Varying a minibinder against a YafQ family toxin

The target is a bacterial toxin of the YafQ family, the toxic half of a toxin–antitoxin pair known as an addiction module.

Target sequence: MLKPVNTKQFEKDFKLSVKRGKNTSKLKRVIVMLVNEEVLAPRYNDHKLSGIFKLRRECHIEPDWLLIYKIEEEVIIFERTGSHSDLFK

Starting binder, 66 residues: QSMQRLVLFLVIVFLDPYMARLFAKAIEKRDADEVKRPLREYERSENGDPAMIEAVRKFIRELEAQ

A model of the two together, with the target as the first chain:
């Protein structure tokens, strides 16, 4: 089981998701699976990122609801969540 | 140890400050009965989140199995 932490930007992103009426239980379930080092089902499309998000991974809570995170040894860092347009412009 | 860290993260990050404090206190004590009280309040609230409830219940089961 990884040690979970988050960034300040993730906190802001989460609050925006709440304001927009997103089902945040879906996000928490994915977080639980990742912290437990579970292999995500294919529908989550979990994969490595490149460019400015080098060394990060992305998975899909919903088709246009992303979770961006990074794993360093025993730590998982939740960095961003939101739509493609919000995160990648 | 690991479930404690996970539920502590979830309550601190995702709950309002009042509920987060109640849960965090009880979770850090590792006292299953103490955790059940804020859980009951949270389950009755309009903001009760099934994923949070499930995670906290799993932590309680692990404490009770020790």
């Amino acid at each position: 089981m990884l040690k979970p932490v988050n960034t300040k930007q993730f906190e802001k992103d989460f609050k925006l998701s709440v304001k927009r009426g997103k089902n945040t239980s879906k996000l928490k379930r994915v977080i639980v699976m990742l912290v437990n080092e579970e292999v995500l089902a294919p529908r989550y499309n979990d994969h490595k990122l490149s460019g400015i998000f080098k060394l990060r991974r992305e998975c899909h809570i919903e088709p246009d609801w992303l979770l961006i995170y990074k794993i360093e040894e025993e730590v998982i860092i939740f960095e961003r969540t939101g739509s493609h347009s919000d995160l990648f412009k | 140890q690991s479930m404690q860290r996970l539920v502590l993260f979830l309550v601190i990050v995702f709950l309002d400050p009042y509920m987060a404090r109640l849960f965090a206190k009880a979770i850090e004590k590792r006292d299953a009965d103490e955790v059940k009280r804020p859980l009951r309040e949270y389950e009755r609230s309009e903001n009760g989140d099934p994923a949070m409830i499930e995670a906290v219940r799993k932590f309680i089961r692990e404490l009770e199995a020790q």

The site on the target spans strand residues such as Pro4, Val5 and Phe78 and a helical surface bearing Phe10, Phe14, Ile31, Val32 and Val35. Beside this largely hydrophobic patch lie the polar Ser25, Lys28 and Arg29. The starting binder lays its first helix across the patch, while a loop and its fourth helix meet the polar edge.

All structures and binding changes here are computed predictions, not experimental observations. Each step makes an edit to the template, meaning the best design so far.

Step 1. Does Phe14→Tyr in the binder compromise binding? Result: Yes, predicted binding is far weaker. The binder's Phe14, on helix 1, nestles against the target's Phe10, Phe14, Lys28 and Ile31. Tyrosine adds only a hydroxyl, yet the variant cannot be placed reliably on the target. Burying that polar group may be costly.

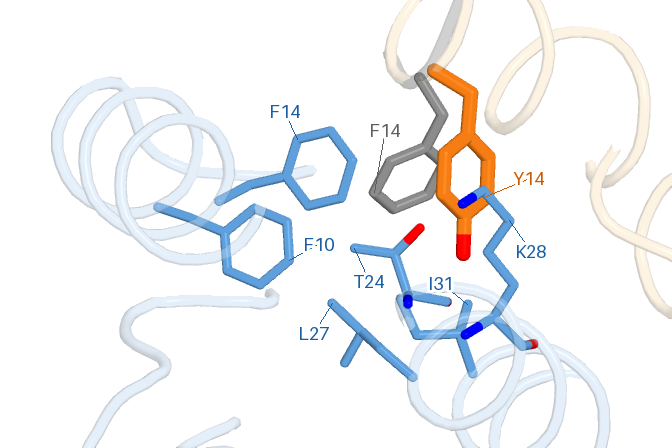
Binder Phe14→Tyr laid onto the template's pose, with the old side chain in gray, the new one in orange and target residues including Phe10, Phe14, Lys28 and Ile31 in blue. The close-ups each come from a single predicted structure, whose polar contacts are dashed; the description keeps to bonds found in a majority of the models.

Step 2. Would the Phe14→Val variant bind better or worse than the template? Result: Far worse, by prediction, and its position on the target is uncertain. Valine is hydrophobic but probably too short to fill the space the ring occupies. With tyrosine, this suggests that the pocket needs both bulk and a nonpolar tip.

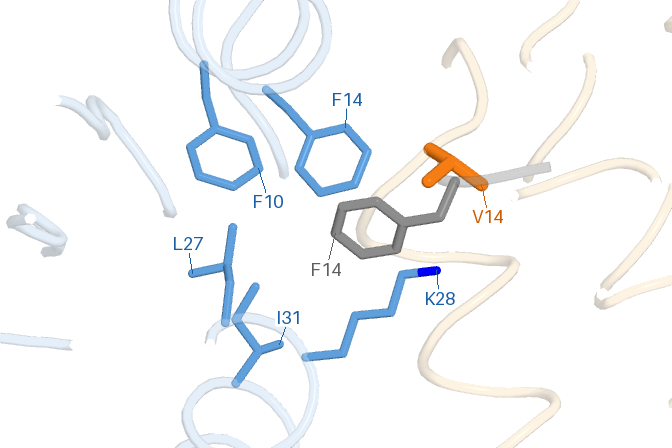
Binder Phe14→Val among target Phe10, Phe14, Leu27, Lys28 and Ile31.

Step 3. Does the Met3→Phe variant bind more tightly than the template? Result: No, modelled binding is much weaker. Met3, near the start of helix 1, only grazes the target's Met1, and phenylalanine yields no dependable complex. So light a contact does not explain so large a loss.

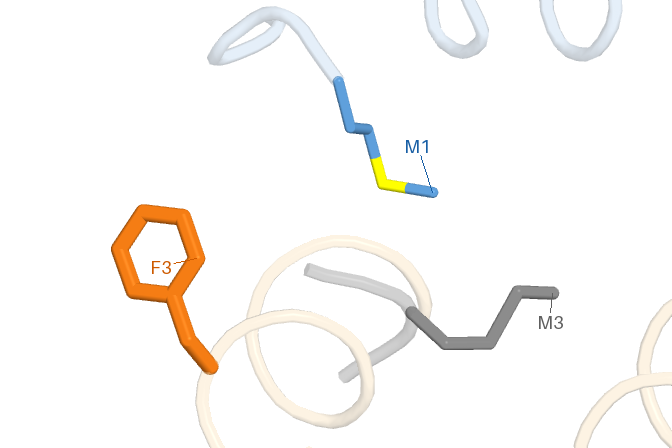
Binder Met3→Phe laid onto the template's pose beside target Met1.

Step 4. Does Leu10→Trp compromise binding? Result: Yes, severely, in the prediction. Leu10, on helix 1, lightly brushes the target's Ile31 and Val32. With tryptophan, no convincing arrangement emerges, perhaps because its double ring needs more room than the gap provides.

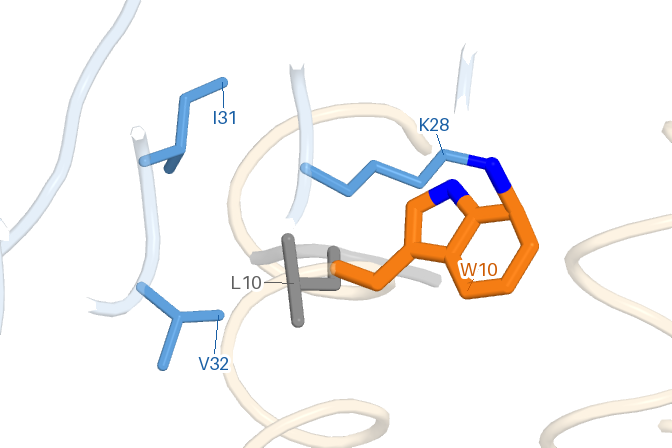
Binder Leu10→Trp near target Lys28, Ile31 and Val32.

Step 5. Would Phe9→Arg bind better or worse than the template? Result: It is expected to bind far worse. Phe9 reaches from helix 1 to the target's strands, resting on Pro4, Val5, Asn6 and Phe78. The arginine variant has no reliable placement, and a flexible, charged chain is probably a poor substitute for a ring on this mostly nonpolar surface.

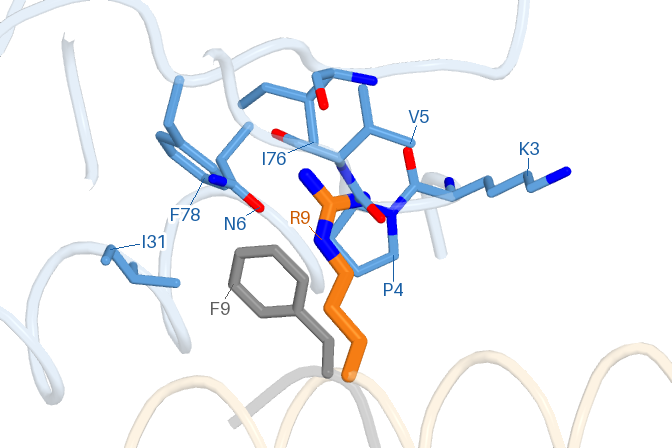
Binder Phe9→Arg laid onto the template's pose, with target residues including Pro4, Val5, Asn6 and Phe78.

Step 6. Does Val13→Glu make the binder hold more tightly? Result: No, computed binding falls sharply. Val13, also on helix 1, makes glancing contact with the target's Asn6 and Phe10, whereas glutamate leaves the complex uncertain. A likely cost is stripping water from a charge next to an aromatic patch.

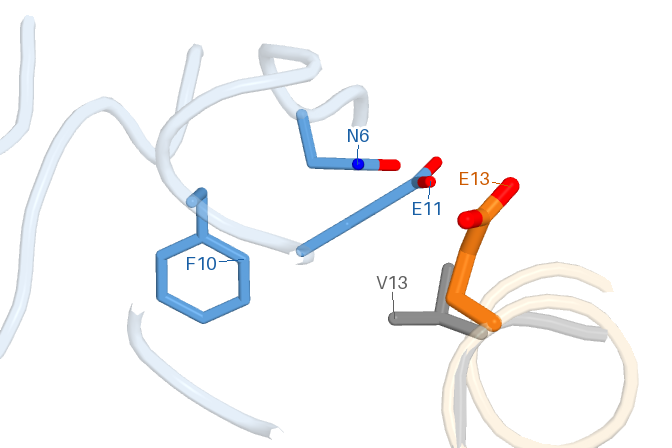
Binder Val13→Glu laid onto the template's pose near target Asn6, Phe10 and Glu11.

Step 7. Does Leu6→Phe compromise binding? Result: Yes, the predicted loss is large. Leu6 sits on helix 1 against the target's Val32 and Val35. Phenylalanine keeps the hydrophobic character but gives no trustworthy fit, which suggests that shape matters here too.

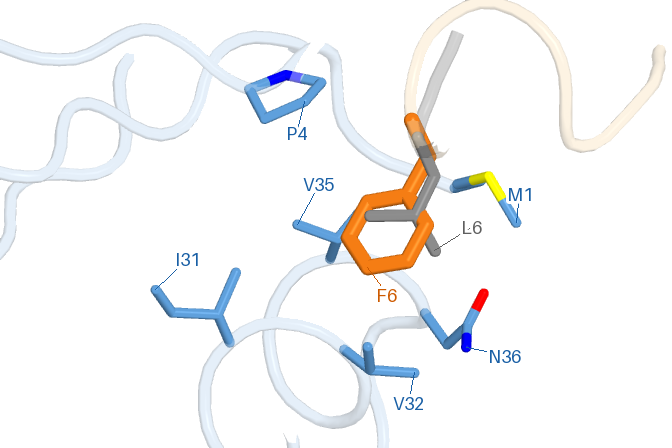
Binder Leu6→Phe laid onto the template's pose, with target residues including Met1, Val32 and Val35.

Step 8. Would Gly48→Arg bind better or worse than the template? Result: Better, according to the prediction. Neither residue makes lasting contact with the target from this loop position, although elsewhere the binder's Phe14 now meets the target's Thr24. Replacing a flexible glycine might steady the loop, but the contacts offer no direct explanation. Arg48 joins the template.

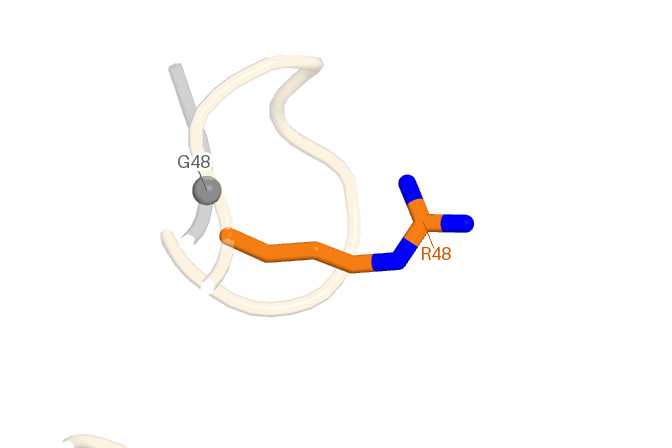
Binder Gly48→Arg, with no target residue close enough to draw.

Step 9. Does the Leu6→Met variant bind more tightly than the new template? Result: No, predicted binding is far weaker. Methionine lies against the target's Val32 and Val35 just as leucine does, so the contacts do not account for the drop. Leucine's compact, branched shape may simply fit better.

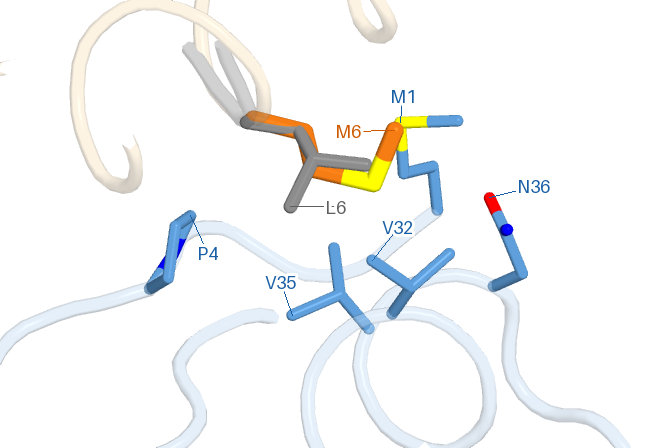
Binder Leu6→Met beside target Met1, Pro4, Val32, Val35 and Asn36.

Step 10. Does Met3→Phe compromise binding with Arg48 in place? Result: Yes, modelled binding again suffers badly. In this template Met3 rests more fully on the target's Met1, while the phenylalanine variant still cannot be positioned with confidence. A rigid ring may adapt less well than a pliable chain.

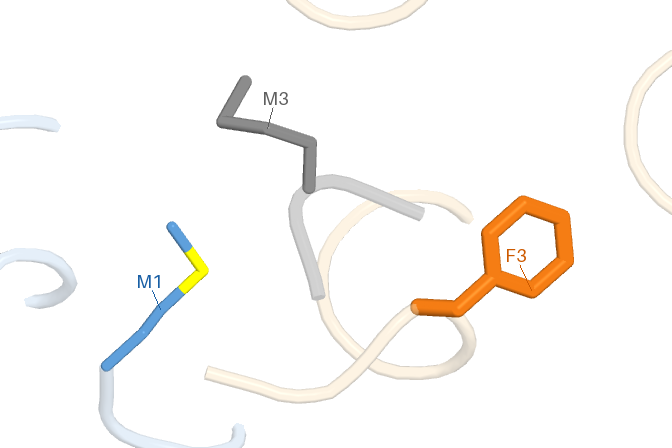
Binder Met3→Phe laid onto the current template's pose next to target Met1.

Step 11. Would Leu6→Trp bind better or worse than the template? Result: Far worse, as computed. Leucine's fit against the target's Val32 and Val35 gives way to an uncertain complex. Phenylalanine, methionine and tryptophan are all hydrophobic, so their losses point to a need for leucine's particular size and shape.

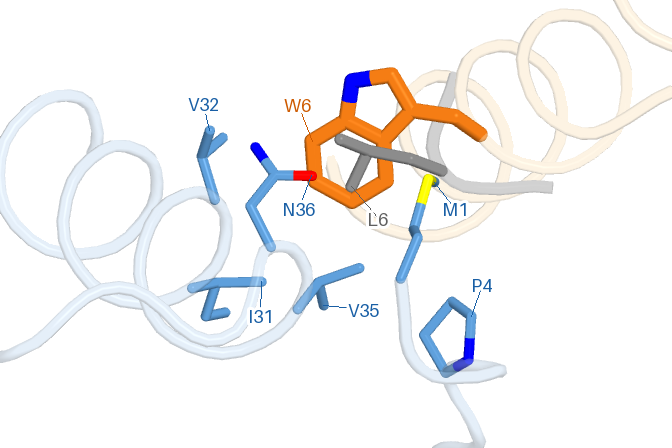
Binder Leu6→Trp with target residues including Ile31, Val32 and Val35.

Step 12. Does the Leu10→Tyr variant bind more tightly than the template? Result: No, it is expected to bind much more weakly. Leu10 now leans on the target's Val32, and tyrosine leaves no credible placement. As with tryptophan, an aromatic side chain seems too large for the space.

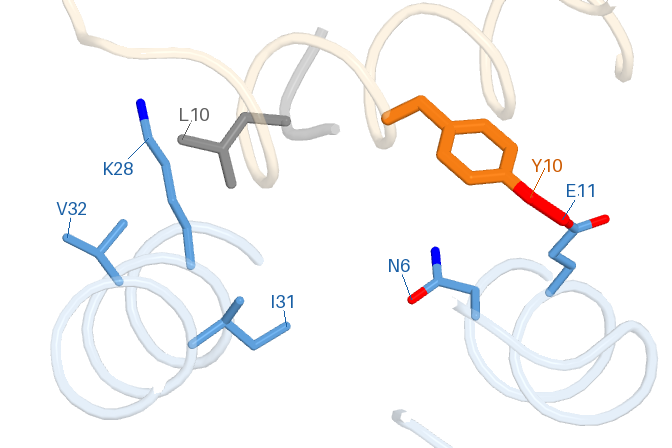
Binder Leu10→Tyr with target residues including Lys28, Ile31 and Val32.

Step 13. Does Ala51→Val compromise binding? Result: It doesn't; predicted binding is far stronger. In the template, Ala51 on helix 4 only skims the target's Ser25, Lys28 and Arg29. Valine settles against Lys28 and Arg29, probably using the hydrocarbon stems that lie beneath their charged tips. The binder's Phe14 loses its contact with target Thr24, which therefore seems dispensable. Val51 is carried forward.

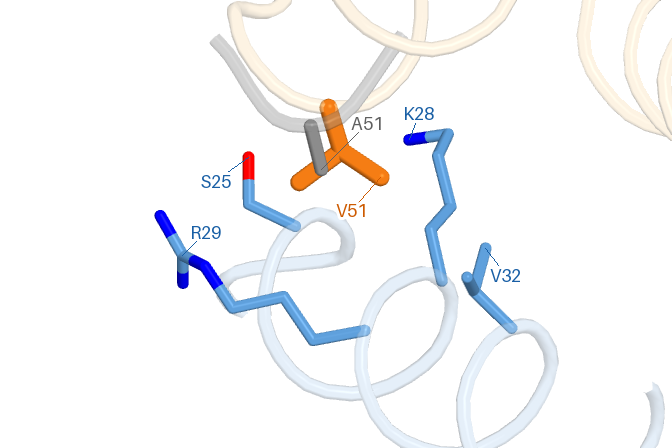
Binder Ala51→Val beside target Ser25, Lys28, Arg29 and Val32.

Step 14. Would Val51→Glu bind better or worse than the template? Result: Worse, by prediction. Glutamate keeps contact with the target's Lys28 and Arg29 and adds a salt bridge to Arg29. The binder's Leu6, Val13 and Phe14 also pick up the target's Met1, Phe14 and Thr24, respectively. Extra contacts need not make a better design: the salt bridge may not repay the cost of partly burying a charge. Val51 stays.

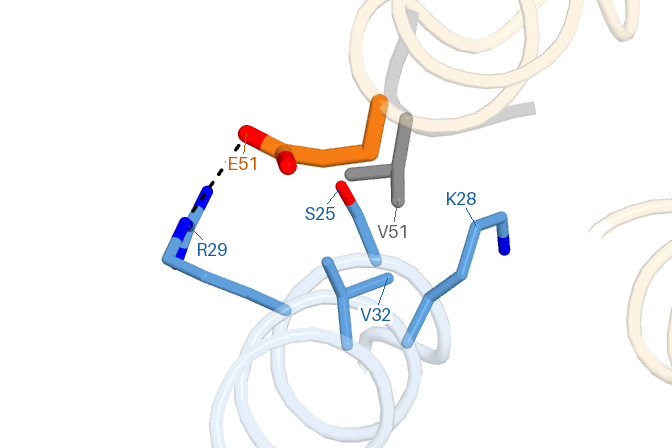
Binder Val51→Glu beside target Ser25, Lys28, Arg29 and Val32.

Step 15. Does the Glu34→Ala variant bind more tightly than the template? Result: No, computed binding is essentially unchanged. Position 34 is on helix 3, where neither residue consistently engages the target. The binder's Leu6 gains a contact with target Met1, to no evident benefit, and the template keeps Glu34.

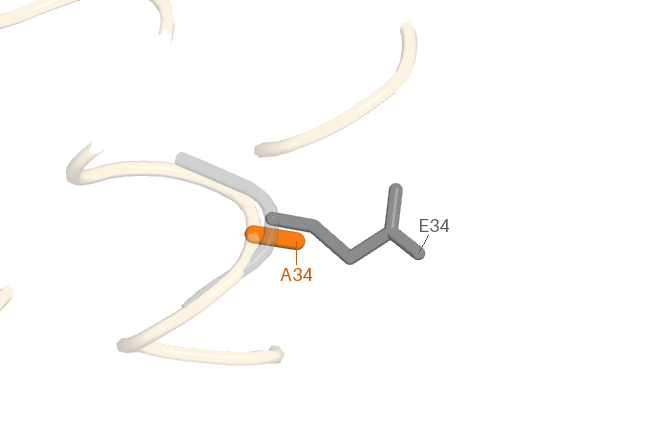
Binder Glu34→Ala, with no target residue near enough to show.

Step 16. Does Met52→Ile compromise binding? Result: It doesn't; modelled binding improves. Both side chains reach from helix 4 to the target's Lys28, so the gain involves no new partner. The branched, less flexible isoleucine may give up less freedom on binding. Ile52 is kept.

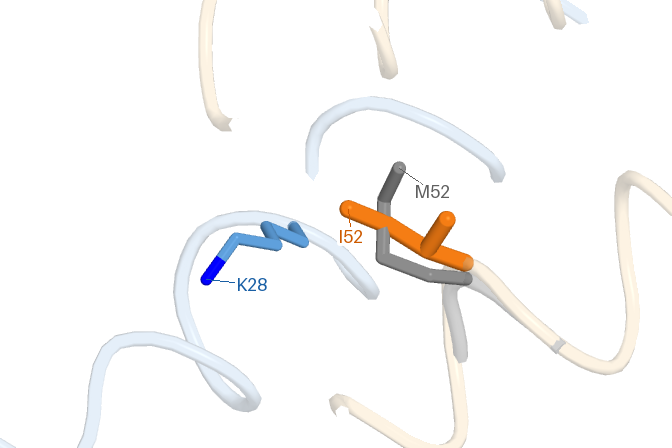
Binder Met52→Ile against target Lys28.

The best design of the series is Gly48→Arg/Ala51→Val/Met52→Ile. It is predicted to bind far better than the start, with a confidently modelled interface.

Final sequence: QSMQRLVLFLVIVFLDPYMARLFAKAIEKRDADEVKRPLREYERSENRDPVIIEAVRKFIRELEAQ

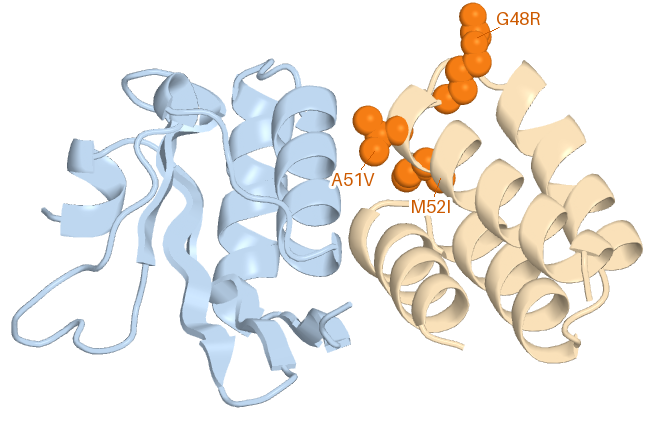
The whole final complex, with the target in pale blue, the binder in pale orange and the side chains changed by Gly48→Arg/Ala51→Val/Met52→Ile as orange spheres.

Against this target, the predictions favor a closely fitted hydrophobic face on the binder's first helix. That means leucine at position 6 against the target's Met1, Val32 and Val35, phenylalanine at 9 on its strands, leucine at 10 against its Val32, and phenylalanine at 14 among its Phe10, Phe14, Lys28 and Ile31. They disfavor every replacement tried on this helix: aromatics at 3, 6 or 10, methionine at 6, arginine at 9, glutamate at 13, and tyrosine or valine at 14.

At the polar edge, the binder's Asp49, never varied here, keeps a hydrogen bond to the target's Ser25 and a salt bridge to its Lys28. Arginine is preferred to glycine at binder position 48, for reasons that remain unclear. At 51 and 52, the predictions favor branched nonpolar side chains, valine against the target's Lys28 and Arg29 and isoleucine against Lys28, and they advise against trading that valine for glutamate, even though it offers a salt bridge.